Side-chain replacements in an antibody Fv directed at an Ohr peroxiredoxin

A binder at this site had to accommodate opposite charges side by side, on a helical surface bordered by loops and nonpolar side chains. The target was an Ohr-subfamily peroxiredoxin from Lactobacillales. All structures and binding effects described here were computed, not measured.

Target sequence: MDLFQNKALYHTEIVNADGLPGQVYVDEPHGLRLPVSSPLDSQAVGTNPEQLIGMALATCLNATIQAEEDRRGIPHQSQVRVVVELSKGSQGFEFFVDGQIMLPHLEQNQAEEFLKIAERRCPVSKLLAGSPNVKIRLVSPSN

Starting Fv: VH: EVQLVESGGGLVQPGGSLRLSCAASGYTISDDIIHWVRQAPGKGLEWIGGIDLVLNITIFSPKFKGRFTISADTSKNTAYLQMNSLRAEDTAVYYCARLNDVNAFAYWGQGTLVTVSS VL: DIQMTQSPSSLSASVGDRVTITCRASSSISSLRVHWYQQKPGKAPKLLIYSASFLESGVPSRFSGSRSGTDFTLTISSLQPEDFATYYCQQSRRRSTFGQGTKVEIK

Folding the sequences together gives this model.
């Protein structure tokens, strides 16, 4: 199925029929099924949209970085941390996303160029491009 | 239109040196990684190494480290393979190649033949 | 470095035959890093399949790729005259290595 006139390399369908609380699942036999709830619920069980967004960006960004390390023959030593916050903005509830990339095996100038390449090639980063609420940046390794 | 064109092949005596060129057009090599692959007559493909001009890194197959050097001149949009102390077993067609976004060699030059014999 | 052991080294087949070529990796490797190439005499290699199972643009659907453990397989479902060539697998994790090649000849 080609939603945007491109031949798809991968197709998946995700369903939530409950809202929150409830479940979200991959619509196939034995597909992944996760309980979901509001992060504002003190008795919350399961994951939430904030965590799912954070997991998607952290995973895709570090996989993109790994591919760039592979094509250059350097060891995979990068780490990605994504902070996601729910806050009230001028238009109601909004998510704010801070993608933090650590590249301890690269010198600063090299790390800055590597970040630009990774951001340009990461599909999730491209999907989120244009949002003022999303920032992706280098961070220094902690001692 | 992306093109890679190798040149500089020819006949050389054992112990000699030769410099191959890989001229690129249709894109700028300073944003990319250029690889060298060779193929001896009737034999398989053998990866030699590559140069990344974005991070200024070179990587070599352990077999070729020491005798072969990879460099580039961004003002000429050209990568080079310097081969020293050549031996008969270095006789091969030498290709330059470029990776696609999933790290497969999607772009190849036509190859240049190096023959090492007396 | 991960070595790719390709089999068979050659085979003879007729137009219409199903052809299967196997590459075994010396250790575990992601399918994302295994690719297949076709090479005709006097020509540069041509990318056929990337990331084990995805066809490069313009490659006919009779070509397919799959994986079972460390074994990667290229299949031609119905061999055509233009498919007589040598086929190589390649791994691209860090330092690239190629299989030794499989020559497919007309019977």
């Amino acid at each position: 199925m080609d939603l945007f006139q491109n031949k798809a390399l991968y197709h998946t369908e995700i369903v939530n029929a409950d809202g929150l609380p409830g479940q979200v699942y991959v619509d196939e036999p034995h597909g992944l099924r996760l309980p979901v709830s509001s992060p504002l619920d003190s008795q919350a069980v399961g994951t939430n949209p904030e965590q799912l967004i954070g997991m998607a960006l952290a995973t895709c960004l570090n996989a993109t970085i790994q591919a760039e390390e592979d094509r250059r023959g350097i060891p995979h030593q990068s780490q990605v941390r994504v902070v996601v916050e729910l806050s009230k903005g001028s238009q109601g509830f909004e998510f704010f996303v801070d993608g933090q990339i650590m590249l301890p095996h690269l010198e600063q100038n090299q790390a800055e160029e590597f970040l630009k390449i990774a951001e340009r090639r990461c599909p999730v980063s491209k999907l989120l491009a244009g949002s003022p609420n999303v920032k992706i940046r280098l961070v220094s390794p902690s001692n | 239109e992306v093109q890679l064109v190798e040149s500089g092949g020819g006949l050389v005596q054992p112990g000699g040196s030769l410099r191959l060129s890989c001229a690129a057009s249709g894109y700028t090599i300073s944003d990319d990684i250029i690889h060298w692959v060779r193929q001896a007559p009737g034999k398989g493909l053998e990866w030699i190494g590559g140069i990344d001009l974005v991070l200024n890194i070179t990587i070599f197959s352990p077999k070729f480290k020491g005798r072969f050097t990879i460099s580039a001149d961004t003002s000429k949009n050209t990568a080079y393979l310097q081969m020293n102390s050549l031996r008969a077993e270095d006789t091969a067609v030498y290709y330059c190649a470029r990776l696609n976004d999933v790290n497969a060699f999607a772009y190849w030059g036509q190859g240049t033949l190096v023959t090492v014999s007396s | 470095d991960i070595q790719m052991t390709q089999s068979p080294s050659s085979l003879s087949a007729s137009v219409g035959d199903r052809v299967t070529i196997t590459c075994r990796a010396s250790s575990s490797i992601s399918s994302l890093r295994v690719h297949w190439y076709q090479q005709k005499p006097g020509k540069a290699p041509k990318l056929l399949i990337y990331s084990a199972s995805f066809l490069e643009s313009g490659v006919p659907s009779r070509f397919s790729g799959s994986r079972s453990g460390t074994d990667f397989t290229l299949t031609i479902s119905s061999l055509q005259p233009e498919d007589f060539a040598t086929y190589y697998c390649q791994q691209s994790r860090r330092r690239s290595t190629f299989g030794q090649g499989t020559k497919v000849e007309i019977k």

Numbering is sequential along each chain. Residues marked heavy or light belong to the antibody, and all others to the target. The site comprised helical Gln66, Ala67, Asp70, Arg71, Arg72, Gln110, Glu113, Phe114 and Ile117, with loop residues Gly73, Ile74, Pro75 and Leu106. Each candidate was made from and compared with the parent, the best design up to that point.

(1) Heavy S30D (CDR-H1) was paired with heavy L55F (CDR-H2). The serine had no steady target contact, whereas the leucine lay against Arg72, Gln110 and Phe114 and hydrogen-bonded to Gln110 through its backbone. The candidate ranked worse and gave no reliable pose. A rigid ring may have fitted the leucine's space poorly, although the added charge could also have contributed.

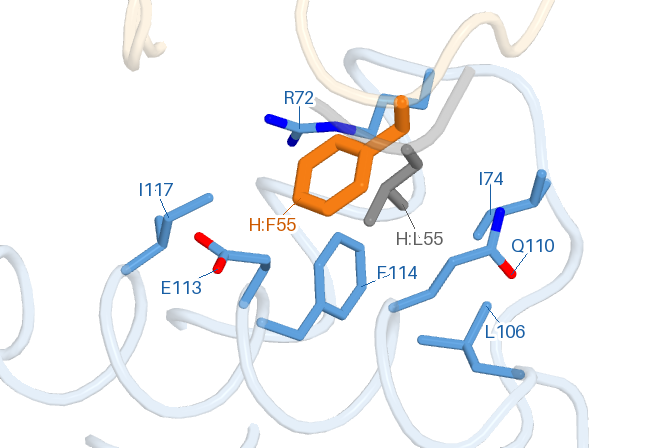
Heavy L55F near Arg72, Gln110 and Phe114, with the old side chain gray, the new one orange and target residues blue. Throughout, dashed lines are the polar contacts of just the one model drawn; a bond that most other predictions lack is treated as absent in the text.

(2) Heavy N103Y (CDR-H3) accompanied light F54W (CDR-L2). The asparagine hydrogen-bonded to Arg71 and the Ala67 backbone, and the phenylalanine touched Leu9. The pair was predicted to impair binding. The complex could not be modelled with confidence; both side chains had grown, so crowding was plausible at either.

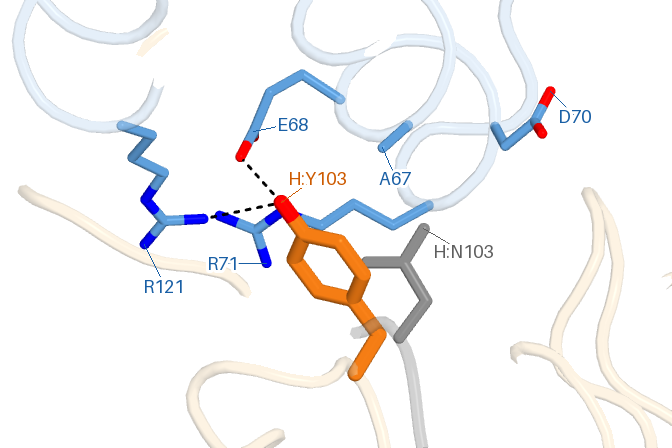
Heavy N103Y beside Ala67, Asp70 and Arg71.

(3) Light R94E reversed the charge of a CDR-L3 residue that rested on Gly73. The ranking was essentially unchanged, and the parent was retained. The glutamate still met Gly73 but lay near the like-charged Asp70, while heavy Ile57 gained contact with Ile74. The positive charge here thus appeared dispensable.

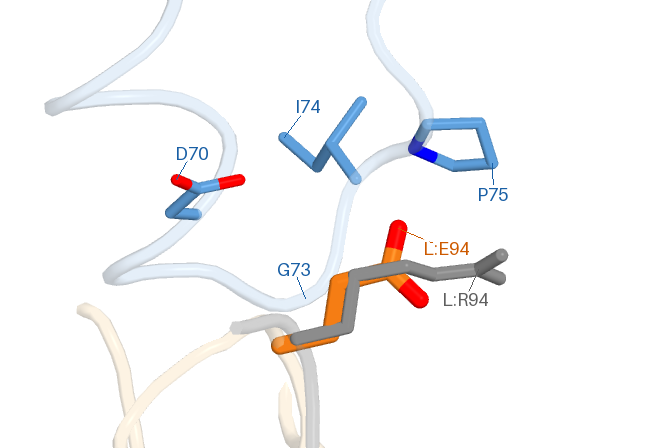
Light R94E with Asp70, Gly73, Ile74 and Pro75.

(4) Heavy L99Y and heavy N103V altered two CDR-H3 residues that lay against Arg71, the asparagine also hydrogen-bonding to it and to the Ala67 backbone. This candidate outperformed the parent in silico and succeeded it. Heavy Tyr99 packed against Arg71, and heavy Val103 against Asp70 and Arg71. Heavy His35 gained a hydrogen bond to the Arg71 backbone, and light Arg93 a salt bridge to Asp70. Aromatic and aliphatic surfaces can cover arginine's flat head and hydrocarbon stem, which may have outweighed the lost hydrogen bonds, but neither replacement was tested alone.

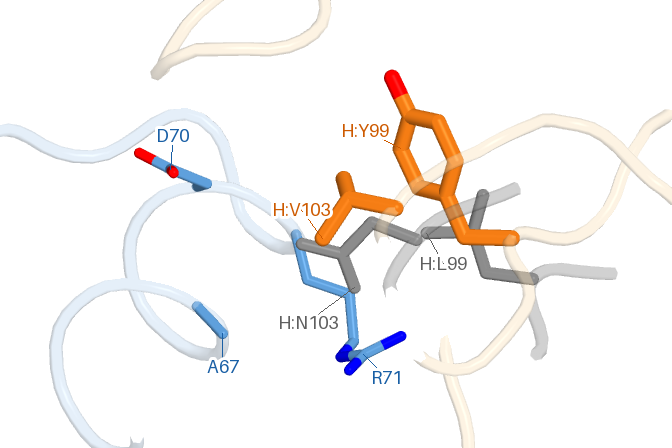
Heavy N103V and L99Y around Ala67, Asp70 and Arg71.

(5) Light R33I (CDR-L1) replaced an arginine that touched Ala67 and formed a salt bridge with Asp70. Binding was predicted to suffer, and no dependable pose emerged. Isoleucine has neither arginine's reach nor its charge, so the loss of that ion pair was the likely cause.

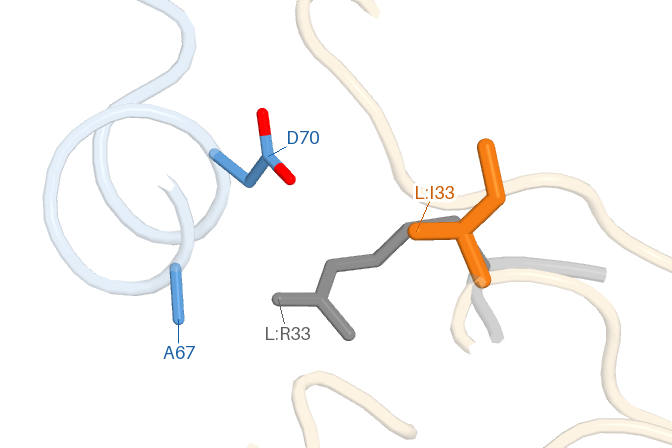
Light R33I opposite Ala67 and Asp70.

(6) Heavy Y99E was combined with light R94S. The tyrosine covered Arg71, and the arginine now lay along Gly73, Ile74 and Pro75, its backbone hydrogen-bonded to Asp70. The candidate ranked far worse, with an uncertain pose. A glutamate offered to Arg71 may have been a poor substitute for the ring, though the serine's share was unknown.

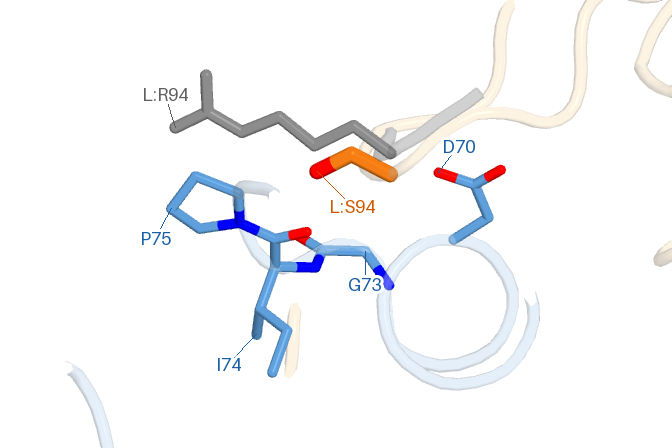
Light R94S, laid onto the parent's pose, with Asp70, Gly73, Ile74 and Pro75.

(7) Heavy D52A (CDR-H2) and light R33K changed the salt-bridge partners of Arg72 and Asp70, respectively. Together they were predicted to impair binding severely. No confident placement was obtained. Alanine cannot pair with Arg72, and lysine keeps the charge but lacks arginine's forked hydrogen-bonding head, so both ion pairs may have suffered.

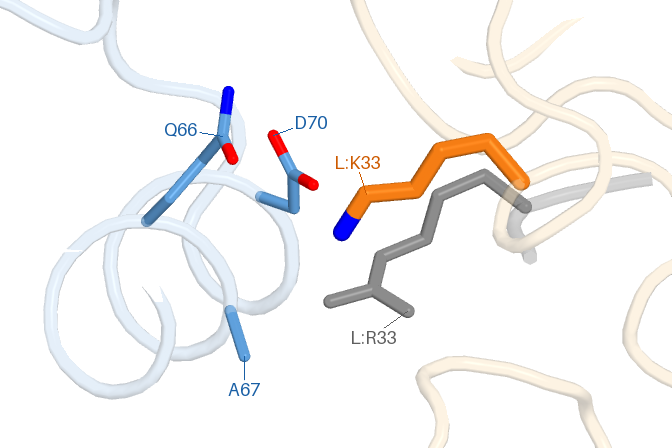
Light R33K, superposed on the parent's pose, near Gln66, Ala67 and Asp70.

(8) Heavy I33E (CDR-H1) came with heavy I57T (CDR-H2). The first isoleucine packed against Arg71 and Arg72, while the second only grazed Ile74 and Gln110. In silico, the candidate underperformed by a wide margin and lacked a trustworthy pose. Both replacements removed nonpolar surface, and at heavy position 33 that surface may have mattered more than a complementary charge.

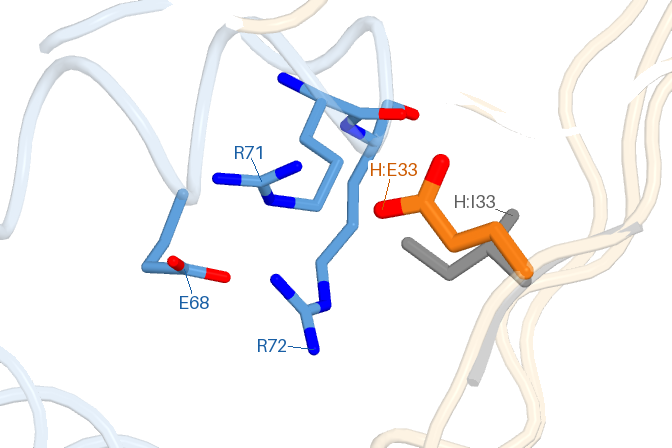
Heavy I33E, overlaid on the parent's pose, with Glu68, Arg71 and Arg72.

(9) Heavy L55F was paired this time with light S92F (CDR-L3). The leucine still contacted Arg72, Gln110 and Phe114, and the serine just reached Asp70. The result ranked worse, and its pose was unresolved. Two unfavorable candidates sharing heavy Phe55 cast suspicion on that ring without isolating it.

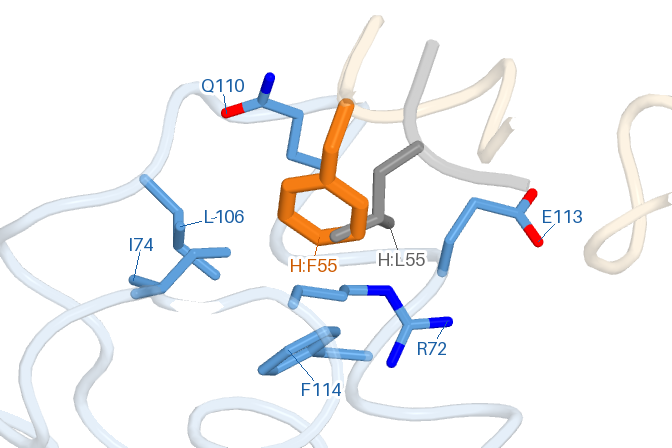
Heavy L55F among Arg72, Gln110, Glu113 and Phe114.

(10) Heavy V103Y and light R93K (CDR-L3) replaced a valine lying against Asp70 and Arg71 and an arginine salt-bridged to Asp70. They were predicted to impair binding. The model gave no firm pose. As in candidate 2, tyrosine may have been too large for heavy position 103, although a second replacement again clouded the interpretation.

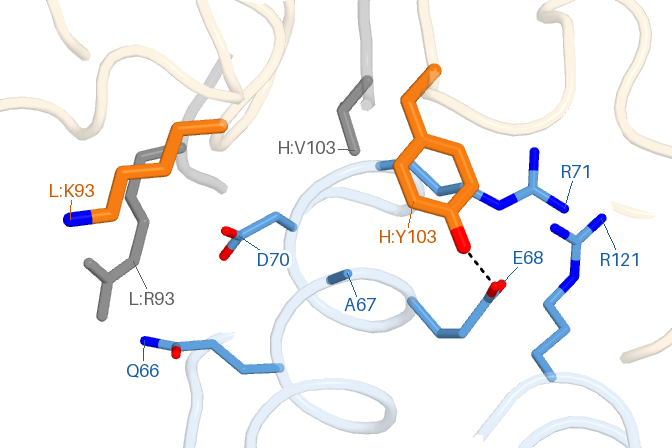
Heavy V103Y and light R93K near Gln66, Ala67, Asp70 and Arg71.

(11) Heavy I33R and heavy L55E put charges where isoleucine met Arg71 and Arg72 and leucine met Arg72, Gln110 and Phe114. The ranking fell sharply, and no credible pose remained. The new arginine could have been repelled by the target's arginines, and the glutamate would have been a poor neighbor for Phe114 and Glu113.

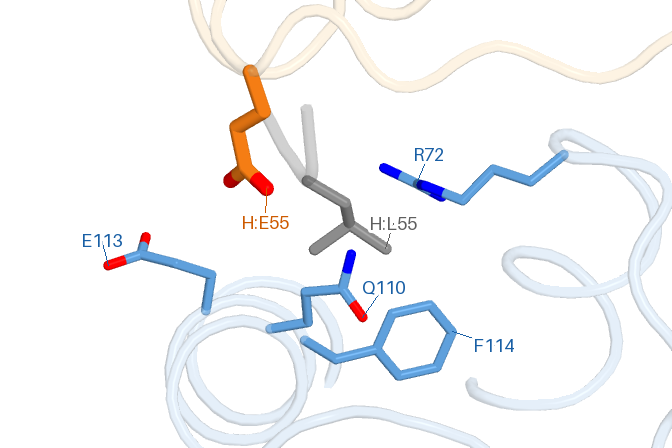
Heavy L55E, placed on the parent's pose, with Arg72, Gln110, Glu113 and Phe114.

(12) Light R94G removed the side chain that lay along Gly73, Ile74 and Pro75, at a residue whose backbone bonded to Asp70. It was predicted to improve binding greatly, and the candidate became the parent. The backbone bond survived, and new contacts joined heavy framework Trp47 to Gly73, light Arg95 to Pro75 and heavy Ile57 to Gln110. Heavy Leu55 lost its hold on Gln110, and heavy Asn100 its backbone bond to Arg71. Glycine probably let the target loop settle closer, by vacating space or relaxing the CDR-L3 backbone, which the glutamate of candidate 3 would not have done.

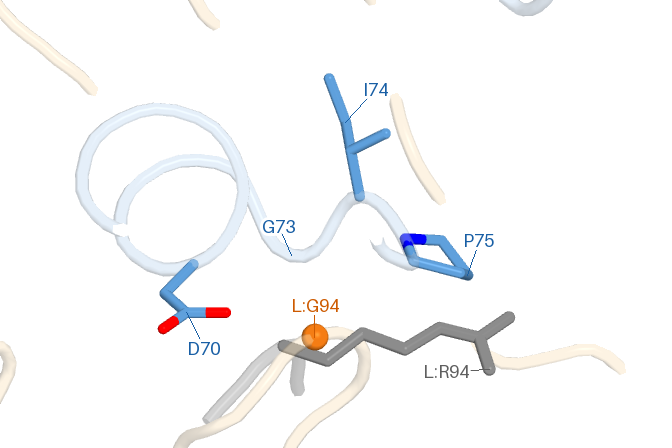
Light R94G beside Asp70, Gly73, Ile74 and Pro75.

(13) Heavy Y99S and light G94Q replaced the ring on Arg71 and the glycine whose backbone bonded to Asp70. The candidate underperformed badly in silico and could not be placed reliably. Uncovering Arg71, refilling the space beside the target loop, or both could have been responsible.

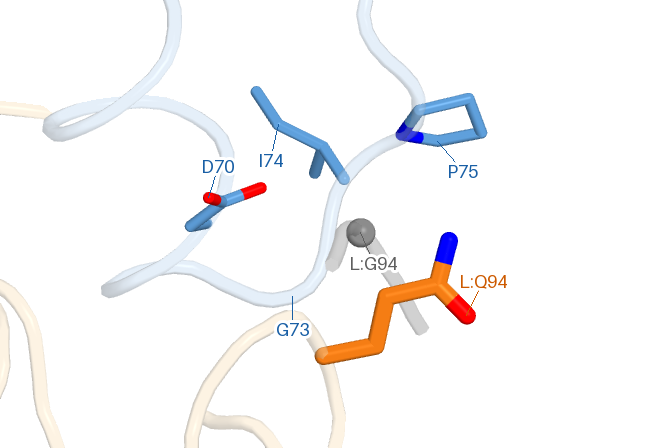
Light G94Q with Asp70, Gly73, Ile74 and Pro75.

(14) Light R93Q neutralized an arginine that touched Gln66 and paired with Asp70. Predicted binding was about the same, and the parent stayed. The glutamine made only glancing contact with Asp70. This salt bridge therefore seemed expendable, perhaps because light Arg33 already served the same carboxylate.

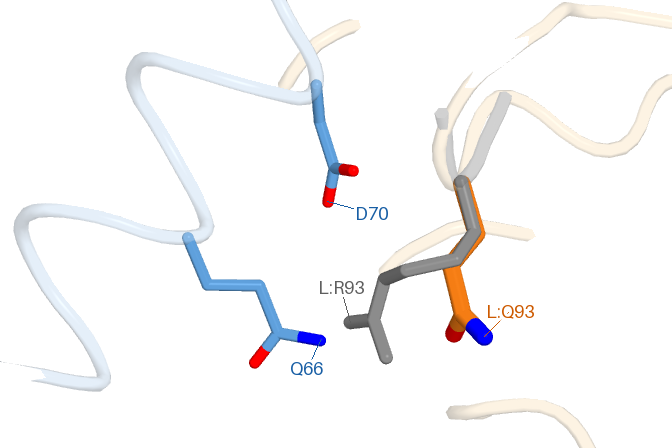
Light R93Q near Gln66 and Asp70.

(15) Heavy L55Y was combined with light G94N. The leucine now lay against Arg72, Glu113 and Phe114, and the glycine's backbone bonded to Asp70. This candidate ranked far worse. The tyrosine touched Gln110 and Glu113 but not Arg72 or Phe114. The asparagine kept the Asp70 bond, hydrogen-bonded to the Ile74 backbone and met Pro75, yet heavy Trp47 left Gly73, light Arg95 left Pro75 and light Arg93 left Gln66. These gains, and new contacts with Ala67, apparently did not repay the displaced packing.

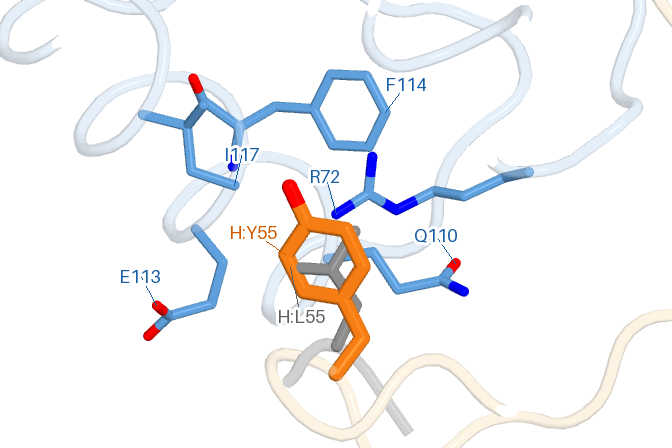
Heavy L55Y with Arg72, Gln110, Glu113, Phe114 and Ile117.

(16) Heavy I57S and light R95D (CDR-L3) changed the residues resting on Gln110 and Pro75, respectively. The pair underperformed the parent in silico. Neither new residue held a steady contact, and the pose shifted. Heavy Asn100 and Asp101 gained backbone bonds to Arg71, but heavy His35 lost its bond to that residue and heavy Trp47 left Gly73. The shorter, polar side chains probably failed to brace the edges of the interface.

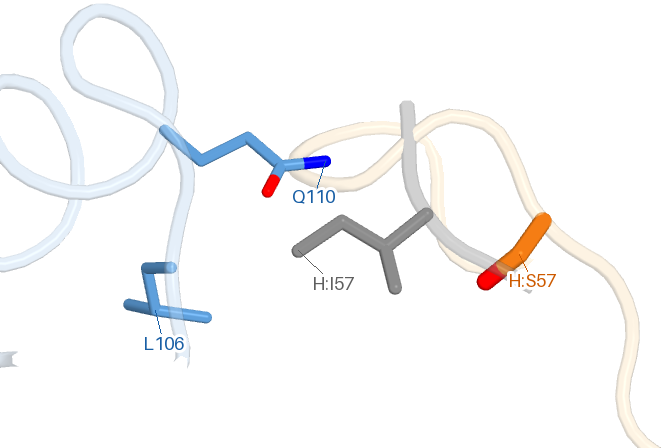
Heavy I57S near Leu106 and Gln110.

(17) Heavy I57L and heavy I59V altered two CDR-H2 isoleucines, the first against Gln110 and the second skimming Arg72, Gly73 and Ile74. The candidate ranked better and was adopted. The leucine lightly touched Ile74, Leu106 and Gln110, the valine kept its predecessor's marginal contacts, and heavy Leu55 regained Gln110. These modest differences did not clearly explain the gain or assign it to either replacement.

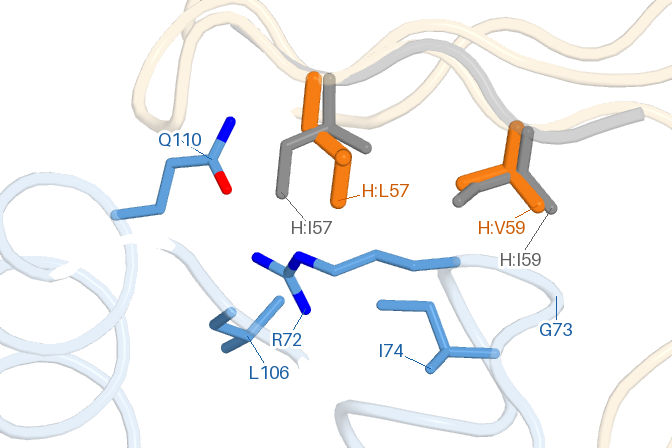
Heavy I57L and I59V with Arg72, Gly73, Ile74, Leu106 and Gln110.

Candidate 17 was the best design overall, carrying heavy I57L, I59V, L99Y and N103V with light R94G. It ranked far better than the starting Fv, and its predicted interface was of moderate confidence.

Final Fv: VH: EVQLVESGGGLVQPGGSLRLSCAASGYTISDDIIHWVRQAPGKGLEWIGGIDLVLNLTVFSPKFKGRFTISADTSKNTAYLQMNSLRAEDTAVYYCARYNDVVAFAYWGQGTLVTVSS VL: DIQMTQSPSSLSASVGDRVTITCRASSSISSLRVHWYQQKPGKAPKLLIYSASFLESGVPSRFSGSRSGTDFTLTISSLQPEDFATYYCQQSRGRSTFGQGTKVEIK

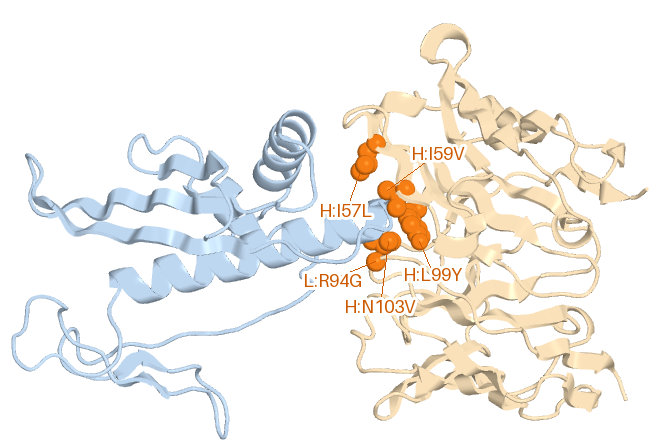
The final complex, with the target pale blue, the Fv pale orange and side chains differing from the start as orange spheres.

The predictions favored an interface centered on Asp70, Arg71 and Arg72. Asp70 was best served by arginine at light position 33, while the charge of light Arg93 appeared optional. The target's arginines were met by salt bridges, from heavy Asp32 to Arg71 and heavy Asp52 to Arg72, together with uncharged packing from heavy Ile33, Tyr99 and the compact Val103. The clearest single preference was for glycine at light position 94, where the loop from Gly73 to Pro75 met heavy Trp47 and light Arg95. Around Gln110 and Phe114, the favored designs kept aliphatic side chains at heavy positions 55 and 57.

The predictions argued against removing the light Arg33 salt bridge. On weaker evidence from paired replacements, they also disfavored losing heavy Asp52 or light Arg95, aromatic rings at heavy 55 or 103, charges at heavy 33, 55 or 99, small polar residues at heavy 57 or 99, and restoring a side chain at light 94.